Engineer: The target is a bacterial DUF4160 domain-containing protein, possibly just one domain of it. Its sequence is MSPTIFRERGYRFFFFSREESRSHVHVYCGSGEAKFWLEPEIELAKNYHLSRTQLKEIEGIIEAHYHELKSAWQRHFGS

The starting binder is a nanobody, numbered sequentially along its chain: QVQLQESGGGLVQAGGSLRLSCAASGRTIDDYTMGWFRQAPGKEREFVAAIARVGSYTNYADSVKGRFTISRDNAKNTVYLQMNSLKPEDTAVYYCAAAERRGRLGEYGYWGQGTQVTVSS

Modelled complex:
Amino acid sequence: MSPTIFRERGYRFFFFSREESRSHVHVYCGSGEAKFWLEPEIELAKNYHLSRTQLKEIEGIIEAHYHELKSAWQRHFGS
Amino acid sequence: QVQLQESGGGLVQAGGSLRLSCAASGRTIDDYTMGWFRQAPGKEREFVAAIARVGSYTNYADSVKGRFTISRDNAKNTVYLQMNSLKPEDTAVYYCAAAERRGRLGEYGYWGQGTQVTVSS
Repeated sequence: MSPTIFRERGYRFFFFSREESRSHVHVYCGSGEAKFWLEPEIELAKNYHLSRTQLKEIEGIIEAHYHELKSAWQRHFGS
Repeated sequence: QVQLQESGGGLVQAGGSLRLSCAASGRTIDDYTMGWFRQAPGKEREFVAAIARVGSYTNYADSVKGRFTISRDNAKNTVYLQMNSLKPEDTAVYYCAAAERRGRLGEYGYWGQGTQVTVSS
């Protein structure tokens, strides 16, 4: 299981791909999962079973954690 | 495009409180994630708090959780940082910042001039 970057409101945020260079984050919860690109902008990449309301909620959480996510990405892949 | 001006800094004793304000002009803050950063002399600028465009989603640095509260008032085009239980290590210049949602400016691209907060023993 990939390490968790953080959890918020029942969502687990983590990095998955080791070979993908474009910054992204994966999100799991009980009802489904999604992937979001972080660059050049926050953009939904894939969605499995999350509702429009859940996706908007996740986007807001990513926005609030954006600095944290970008820093964590750099630490994970920057060396 | 968006211009940011901080206010409310000053000298305060440890344990005290201050409220910082960030007045925005040129654009409404409705479409921006807003944040507060700080920089102490000789240190790198560090993240303090952020509030998403949807006002209930916030994030805080571990060092300020439970003591600081970020808020926004889109009608007044203003962002606030309520700082309670201040400590000497909170001494820094505090910067307001804005991040556009779209385009290649997904990071904080707009910054204020900063306001000094000094916490004495």

Where does it sit?

Analyst: On a helical stretch of the target from Glu57 to Lys70, beside loops carrying Arg9 and Leu38 to Ile42. Every structure and outcome here is computed, with binding judged from predicted interfaces and never measured.

Engineer: What supplies the starting contacts?

Analyst: Mostly the binder's CDR2, which lies along that stretch. Framework Phe37 and Phe47 rest against target His67, and CDR3 Arg101 pairs with target Glu59.

Engineer: What does G103N do in CDR3?

Analyst: Predicted affinity is essentially unchanged. Glycine only grazes target Pro40 and Glu41, whereas asparagine hydrogen-bonds to target Tyr66 and, backbone to backbone, to Pro40. Binder Glu107 also reaches target His67. The contacts don't explain why this brings no gain, and the starting design remains the current lead.

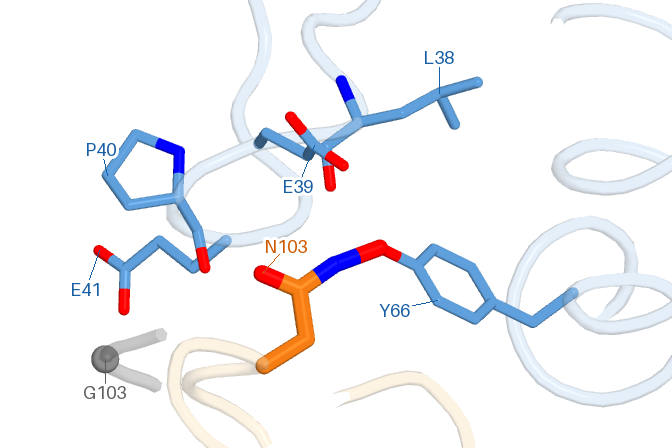
G103N, with the old binder laid onto the new pose, shows the old residue in gray, the new side chain in orange and target Leu38 to Glu41 and Tyr66 in blue. Dashes in these pictures mark polar contacts in a single prediction; the discussion ignores those that don't recur across predictions.

Engineer: And T33N in CDR1 with R104L in CDR3?

Analyst: That mutant is predicted to bind worse. Asparagine lies closer against target Glu63 than threonine does, while leucine gives up arginine's faint touch on target Pro40. Binder Val54 gains contact with Glu63, but binder Phe47 and Ala50 leave target His67 and Ala64. That shift may be the cost, though neither mutation can be singled out.

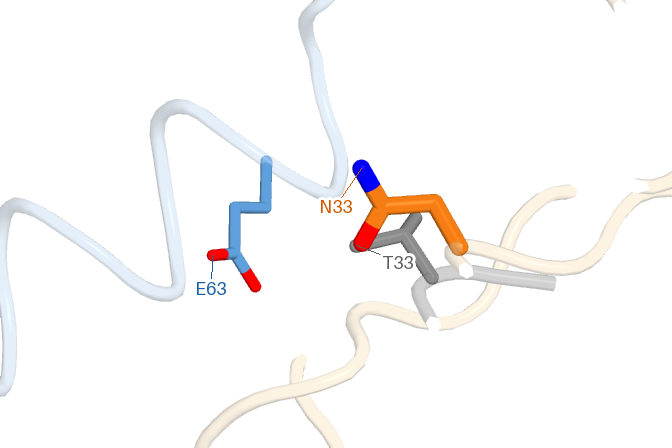
T33N is shown with target Glu63.

Engineer: How does R53K fare in CDR2?

Analyst: Predicted affinity decreases. Arginine forms salt bridges with target Glu59 and Glu63. Lysine keeps the packing and backbone hydrogen bond to Glu63 but loses the bridges, despite its charge. Arginine's longer reach and broad guanidinium group probably suit these carboxylates better.

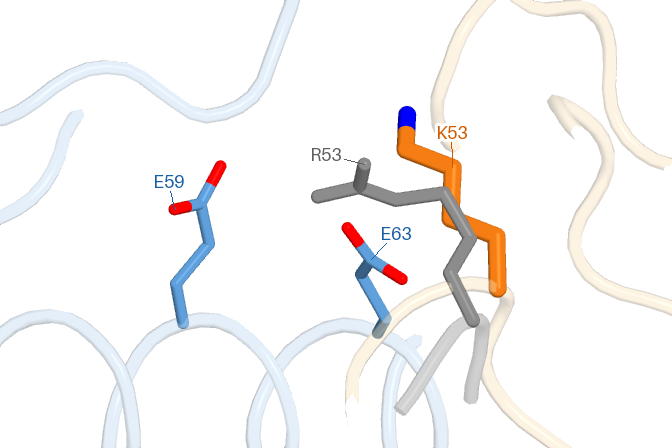
R53K is shown with target Glu59 and Glu63.

Engineer: What about Y57R, also in CDR2?

Analyst: It is computed to be highly unfavorable, with no reliable pose. Tyrosine lies across target Arg9, Glu57, Gly60 and Ile61. A flat ring plausibly fits over the exposed helix at Gly60, while arginine would bring a flexible chain and a positive charge near Arg9.

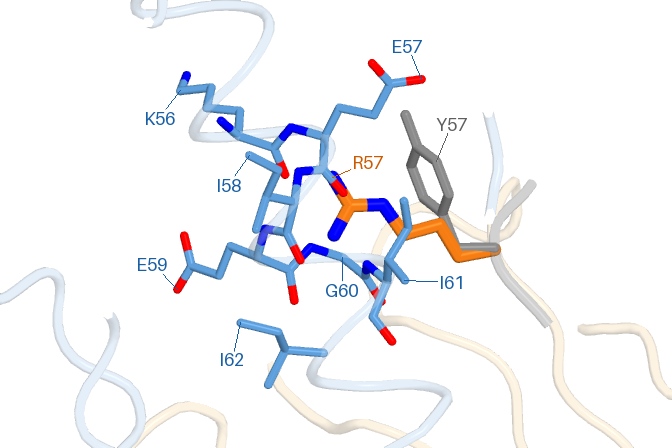
Y57R, laid onto the earlier design's pose, is shown with target Lys56 to Ile62.

Engineer: Suppose A50I in CDR2 comes with R104Y.

Analyst: The pair is predicted to weaken binding severely, and the complex cannot be modelled with confidence. In the current lead, binder Ala50 sits against target Ala64, and binder Arg104 merely brushes target Pro40. Isoleucine may crowd the alanine contact, but the tyrosine could also be responsible.

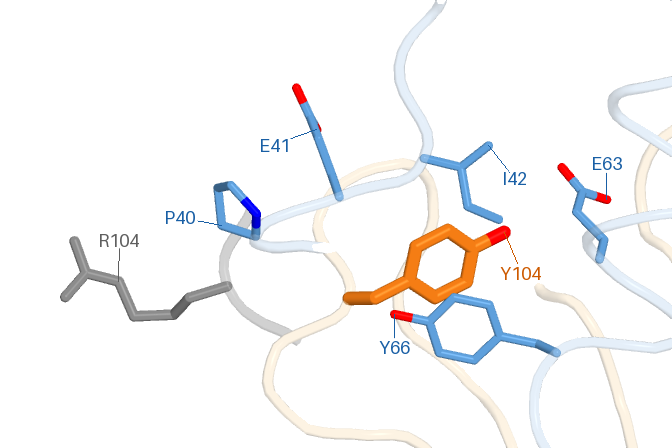
R104Y, laid onto the earlier design's pose, is shown with target Pro40 to Ile42, Glu63 and Tyr66.

Engineer: What happens with A99K in CDR3?

Analyst: Predicted affinity increases, making this mutant the current lead. Alanine has no lasting target contact, but lysine reaches target Tyr66, probably laying its long aliphatic stem against the ring. Binder Val54 also gains contact with target Gly60 and Glu63, while binder Arg101 loses its salt bridge to Glu59, which therefore seems dispensable.

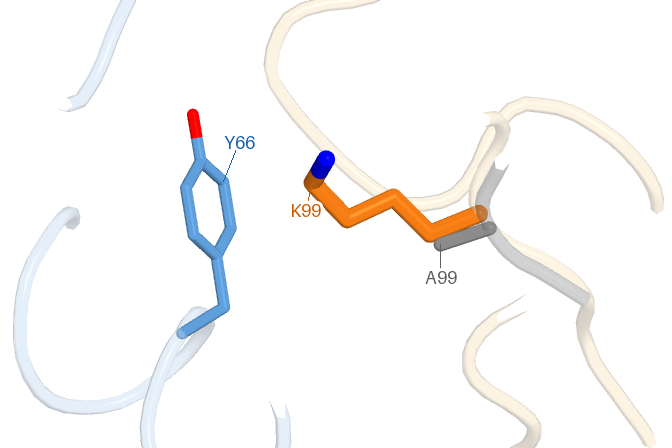
A99K is shown with target Tyr66.

Engineer: And T33I on that background?

Analyst: It is predicted to bind better, and the current lead now carries A99K and T33I. Both threonine and isoleucine rest against target Glu63, but the larger nonpolar side chain may cover the glutamate's carbon stem more fully. CDR2 adjusts too: binder Val54 lets go, and binder Ser56 gains a backbone hydrogen bond to target Arg9.

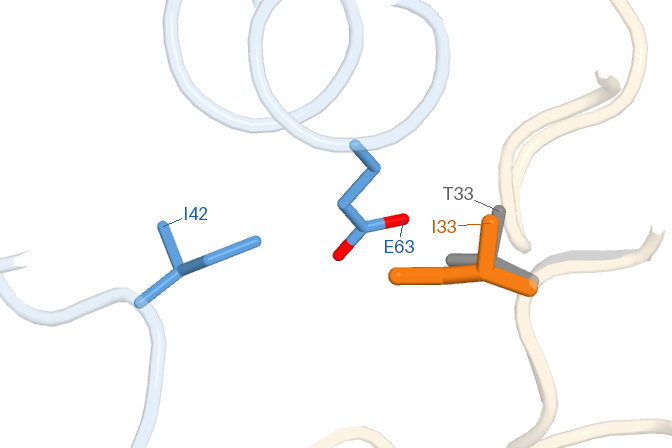
T33I is shown with target Ile42 and Glu63.

Engineer: What do G103N and L105H do together in CDR3?

Analyst: They are computed to be favorable, and both join the current lead. Asparagine again replaces a glancing contact with hydrogen bonds to target Tyr66 and the Pro40 backbone. Neither leucine nor histidine at 105 holds a steady target contact. Binder Glu107 settles against target Tyr66, His67 and Lys70, while binder Gly106 loses a backbone hydrogen bond to Tyr66. G103N alone is neutral in the starting design, so the gain may depend on His105, the intervening mutations or both.

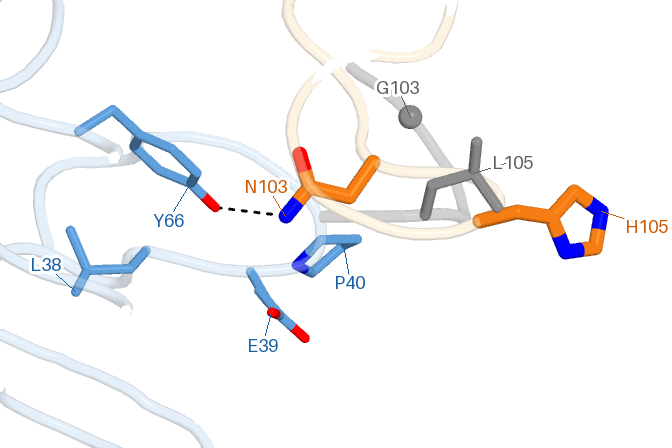
G103N and L105H are shown with target Leu38 to Pro40 and Tyr66.

Engineer: How about I33R with A50Y?

Analyst: Predicted affinity decreases sharply, and no dependable pose emerges. Binder Ile33 and Ala50 normally lie against target Glu63 and Ala64. Arginine might seem a natural partner for glutamate, but both replacements add bulk where space looks limited. Either could be at fault.

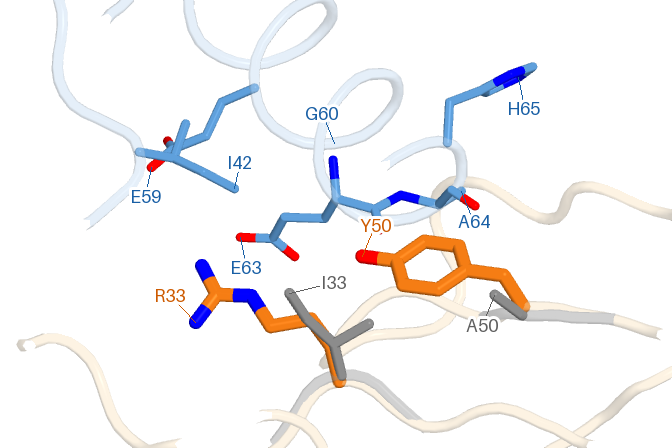
A50Y and I33R, laid onto the earlier design's pose, are shown with target Ile42, Glu59, Gly60 and Glu63 to His65.

Engineer: What does K99S do?

Analyst: It is predicted to weaken binding. Lysine leans on target Tyr66, whereas serine hardly reaches it. With alanine also falling short, this position seems to need length.

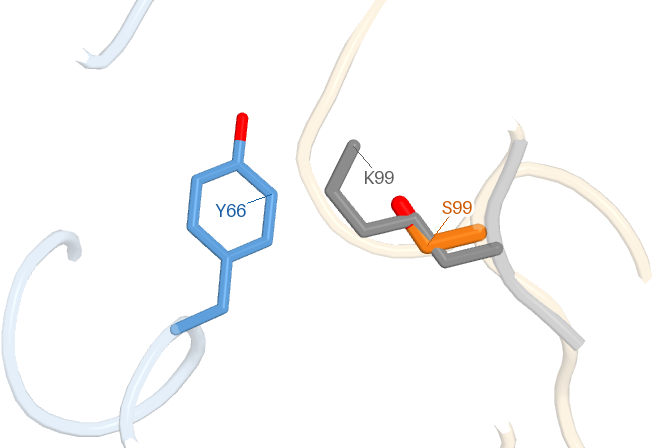
K99S is shown with target Tyr66.

Engineer: And S56G in CDR2?

Analyst: The mutant is predicted to bind about as well, so the current lead stays. Glycine loses serine's backbone hydrogen bond to target Arg9, while binder Asn103 gains packing against target Pro40. Either that bond contributes little or the new contact offsets it.

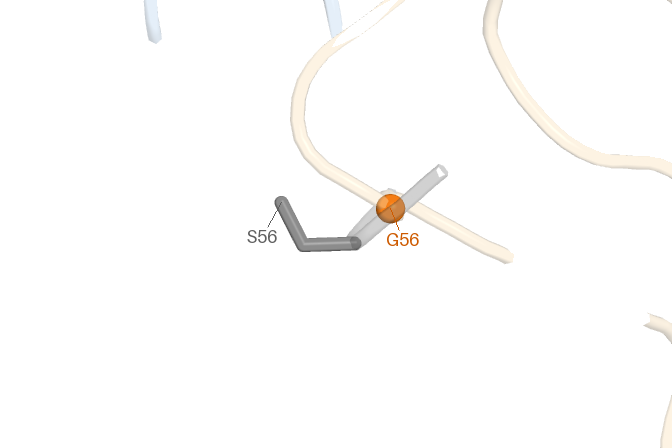
S56G is shown with no target residue close enough to be drawn.

Engineer: What is the result of R53Y?

Analyst: It is predicted to bind far worse, without a trustworthy pose. Tyrosine cannot form arginine's salt bridges with target Glu59 and Glu63. Lysine loses those too yet stays docked, so the missing charge or the rigid ring probably adds a further penalty.

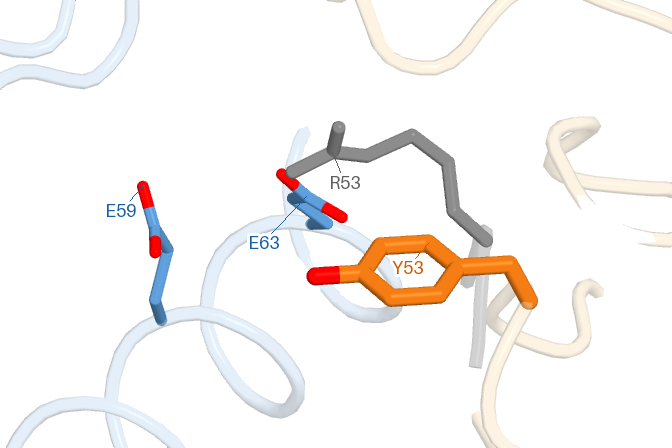
R53Y is shown with target Glu59 and Glu63.

Engineer: And S56A?

Analyst: Predicted affinity holds steady, as does the current lead. Alanine keeps the backbone hydrogen bond to target Arg9, which needs no hydroxyl. Serine, glycine and alanine appear interchangeable here.

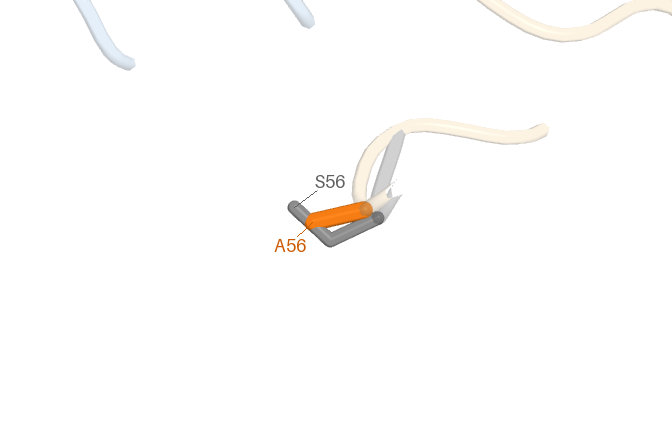
S56A is shown with no target residue near enough to appear.

Engineer: What if I33T and N103G restore those starting residues?

Analyst: The combination is computed to be unfavorable. Threonine still meets target Glu63, but glycine forfeits the hydrogen bonds to target Pro40 and Tyr66, and binder Ser56 loses its bond to target Arg9. This agrees with the earlier gain from T33I, but doesn't isolate Asn103's contribution.

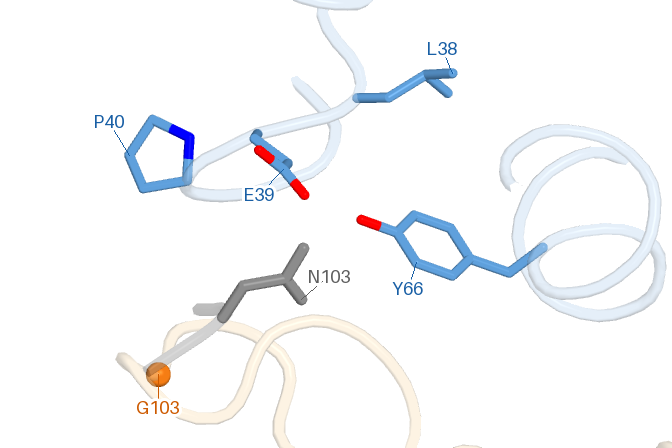
N103G is shown with target Leu38 to Pro40 and Tyr66.

Engineer: How do Y57W and N59R fare in CDR2?

Analyst: Together they are predicted to weaken binding greatly, leaving the pose uncertain. In the current lead, binder Tyr57 covers the patch around target Gly60, while binder Asn59 lies against target Ala64 and His65 and hydrogen-bonds to His65 and Glu68. Both replacements are larger and may not fit, but their effects can't be separated.

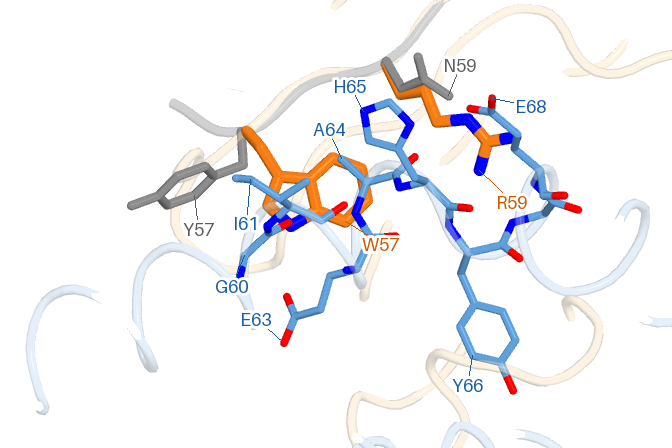
Y57W and N59R, laid onto the earlier design's pose, are shown with target Gly60, Ile61 and Glu63 to Glu68.

Engineer: And R53W with Y57I?

Analyst: This mutant is predicted to bind much worse, with no convincing placement on the target. It removes both the charge facing target Glu59 and Glu63 and the ring over target Gly60 and Ile61. Other substitutions at each position are unfavorable alone, so both mutations may contribute.

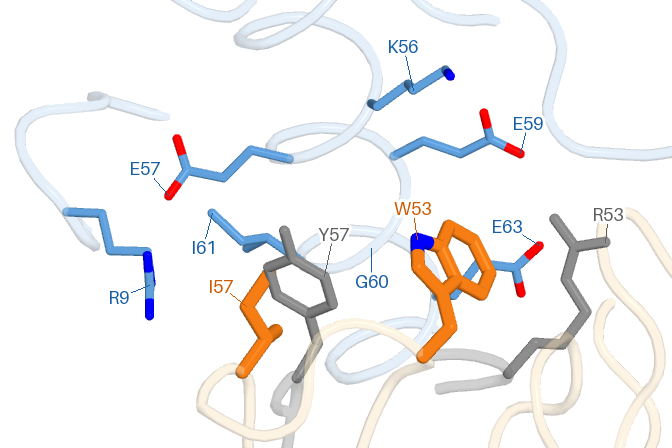
Y57I and R53W are shown with target Arg9, Lys56, Glu57, Glu59 to Ile61 and Glu63.

Engineer: Which design is best overall?

Analyst: The one carrying T33I, A99K, G103N and L105H. It is predicted to bind far better than the start, with a confidently modelled interface that also pairs binder Arg102 with target Glu41. Its sequence is QVQLQESGGGLVQAGGSLRLSCAASGRTIDDYIMGWFRQAPGKEREFVAAIARVGSYTNYADSVKGRFTISRDNAKNTVYLQMNSLKPEDTAVYYCAAKERRNRHGEYGYWGQGTQVTVSS

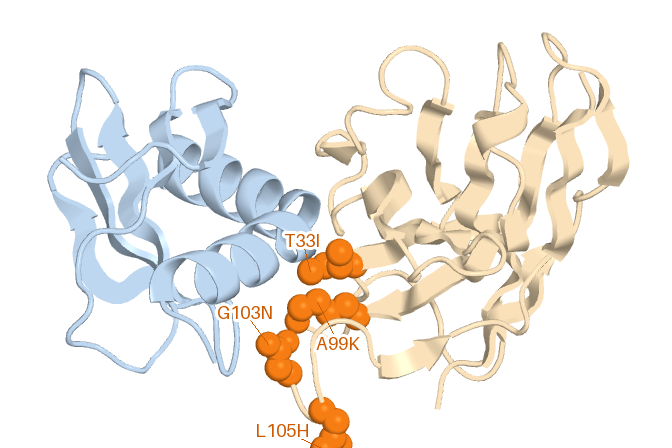
The whole final complex shows the target in pale blue and the binder in pale orange, with side chains that differ from the start as orange spheres.

Engineer: So what does this target want from a binder?

Analyst: The predictions favor keeping the binder's CDR2 core: Arg53 for target Glu59 and Glu63, and Tyr57 over target Gly60 and Ile61. Small Ala50 and polar Asn59 look worth retaining near target Ala64 and His65, though the evidence comes only from paired mutations. Framework Phe37 and Phe47, never varied, supply aromatic contact with target His67.

They also favor nonpolar isoleucine at binder position 33 against target Glu63, and a long side chain, lysine, at 99 against target Tyr66. Binder Asn103, hydrogen-bonding to target Pro40 and Tyr66, is favored in combination with His105, while binder position 56 accepts any of the small residues tried. The changes to avoid are replacing Arg53, even with lysine, replacing Tyr57, shortening Lys99 and, more tentatively, adding bulk at 50 or 59.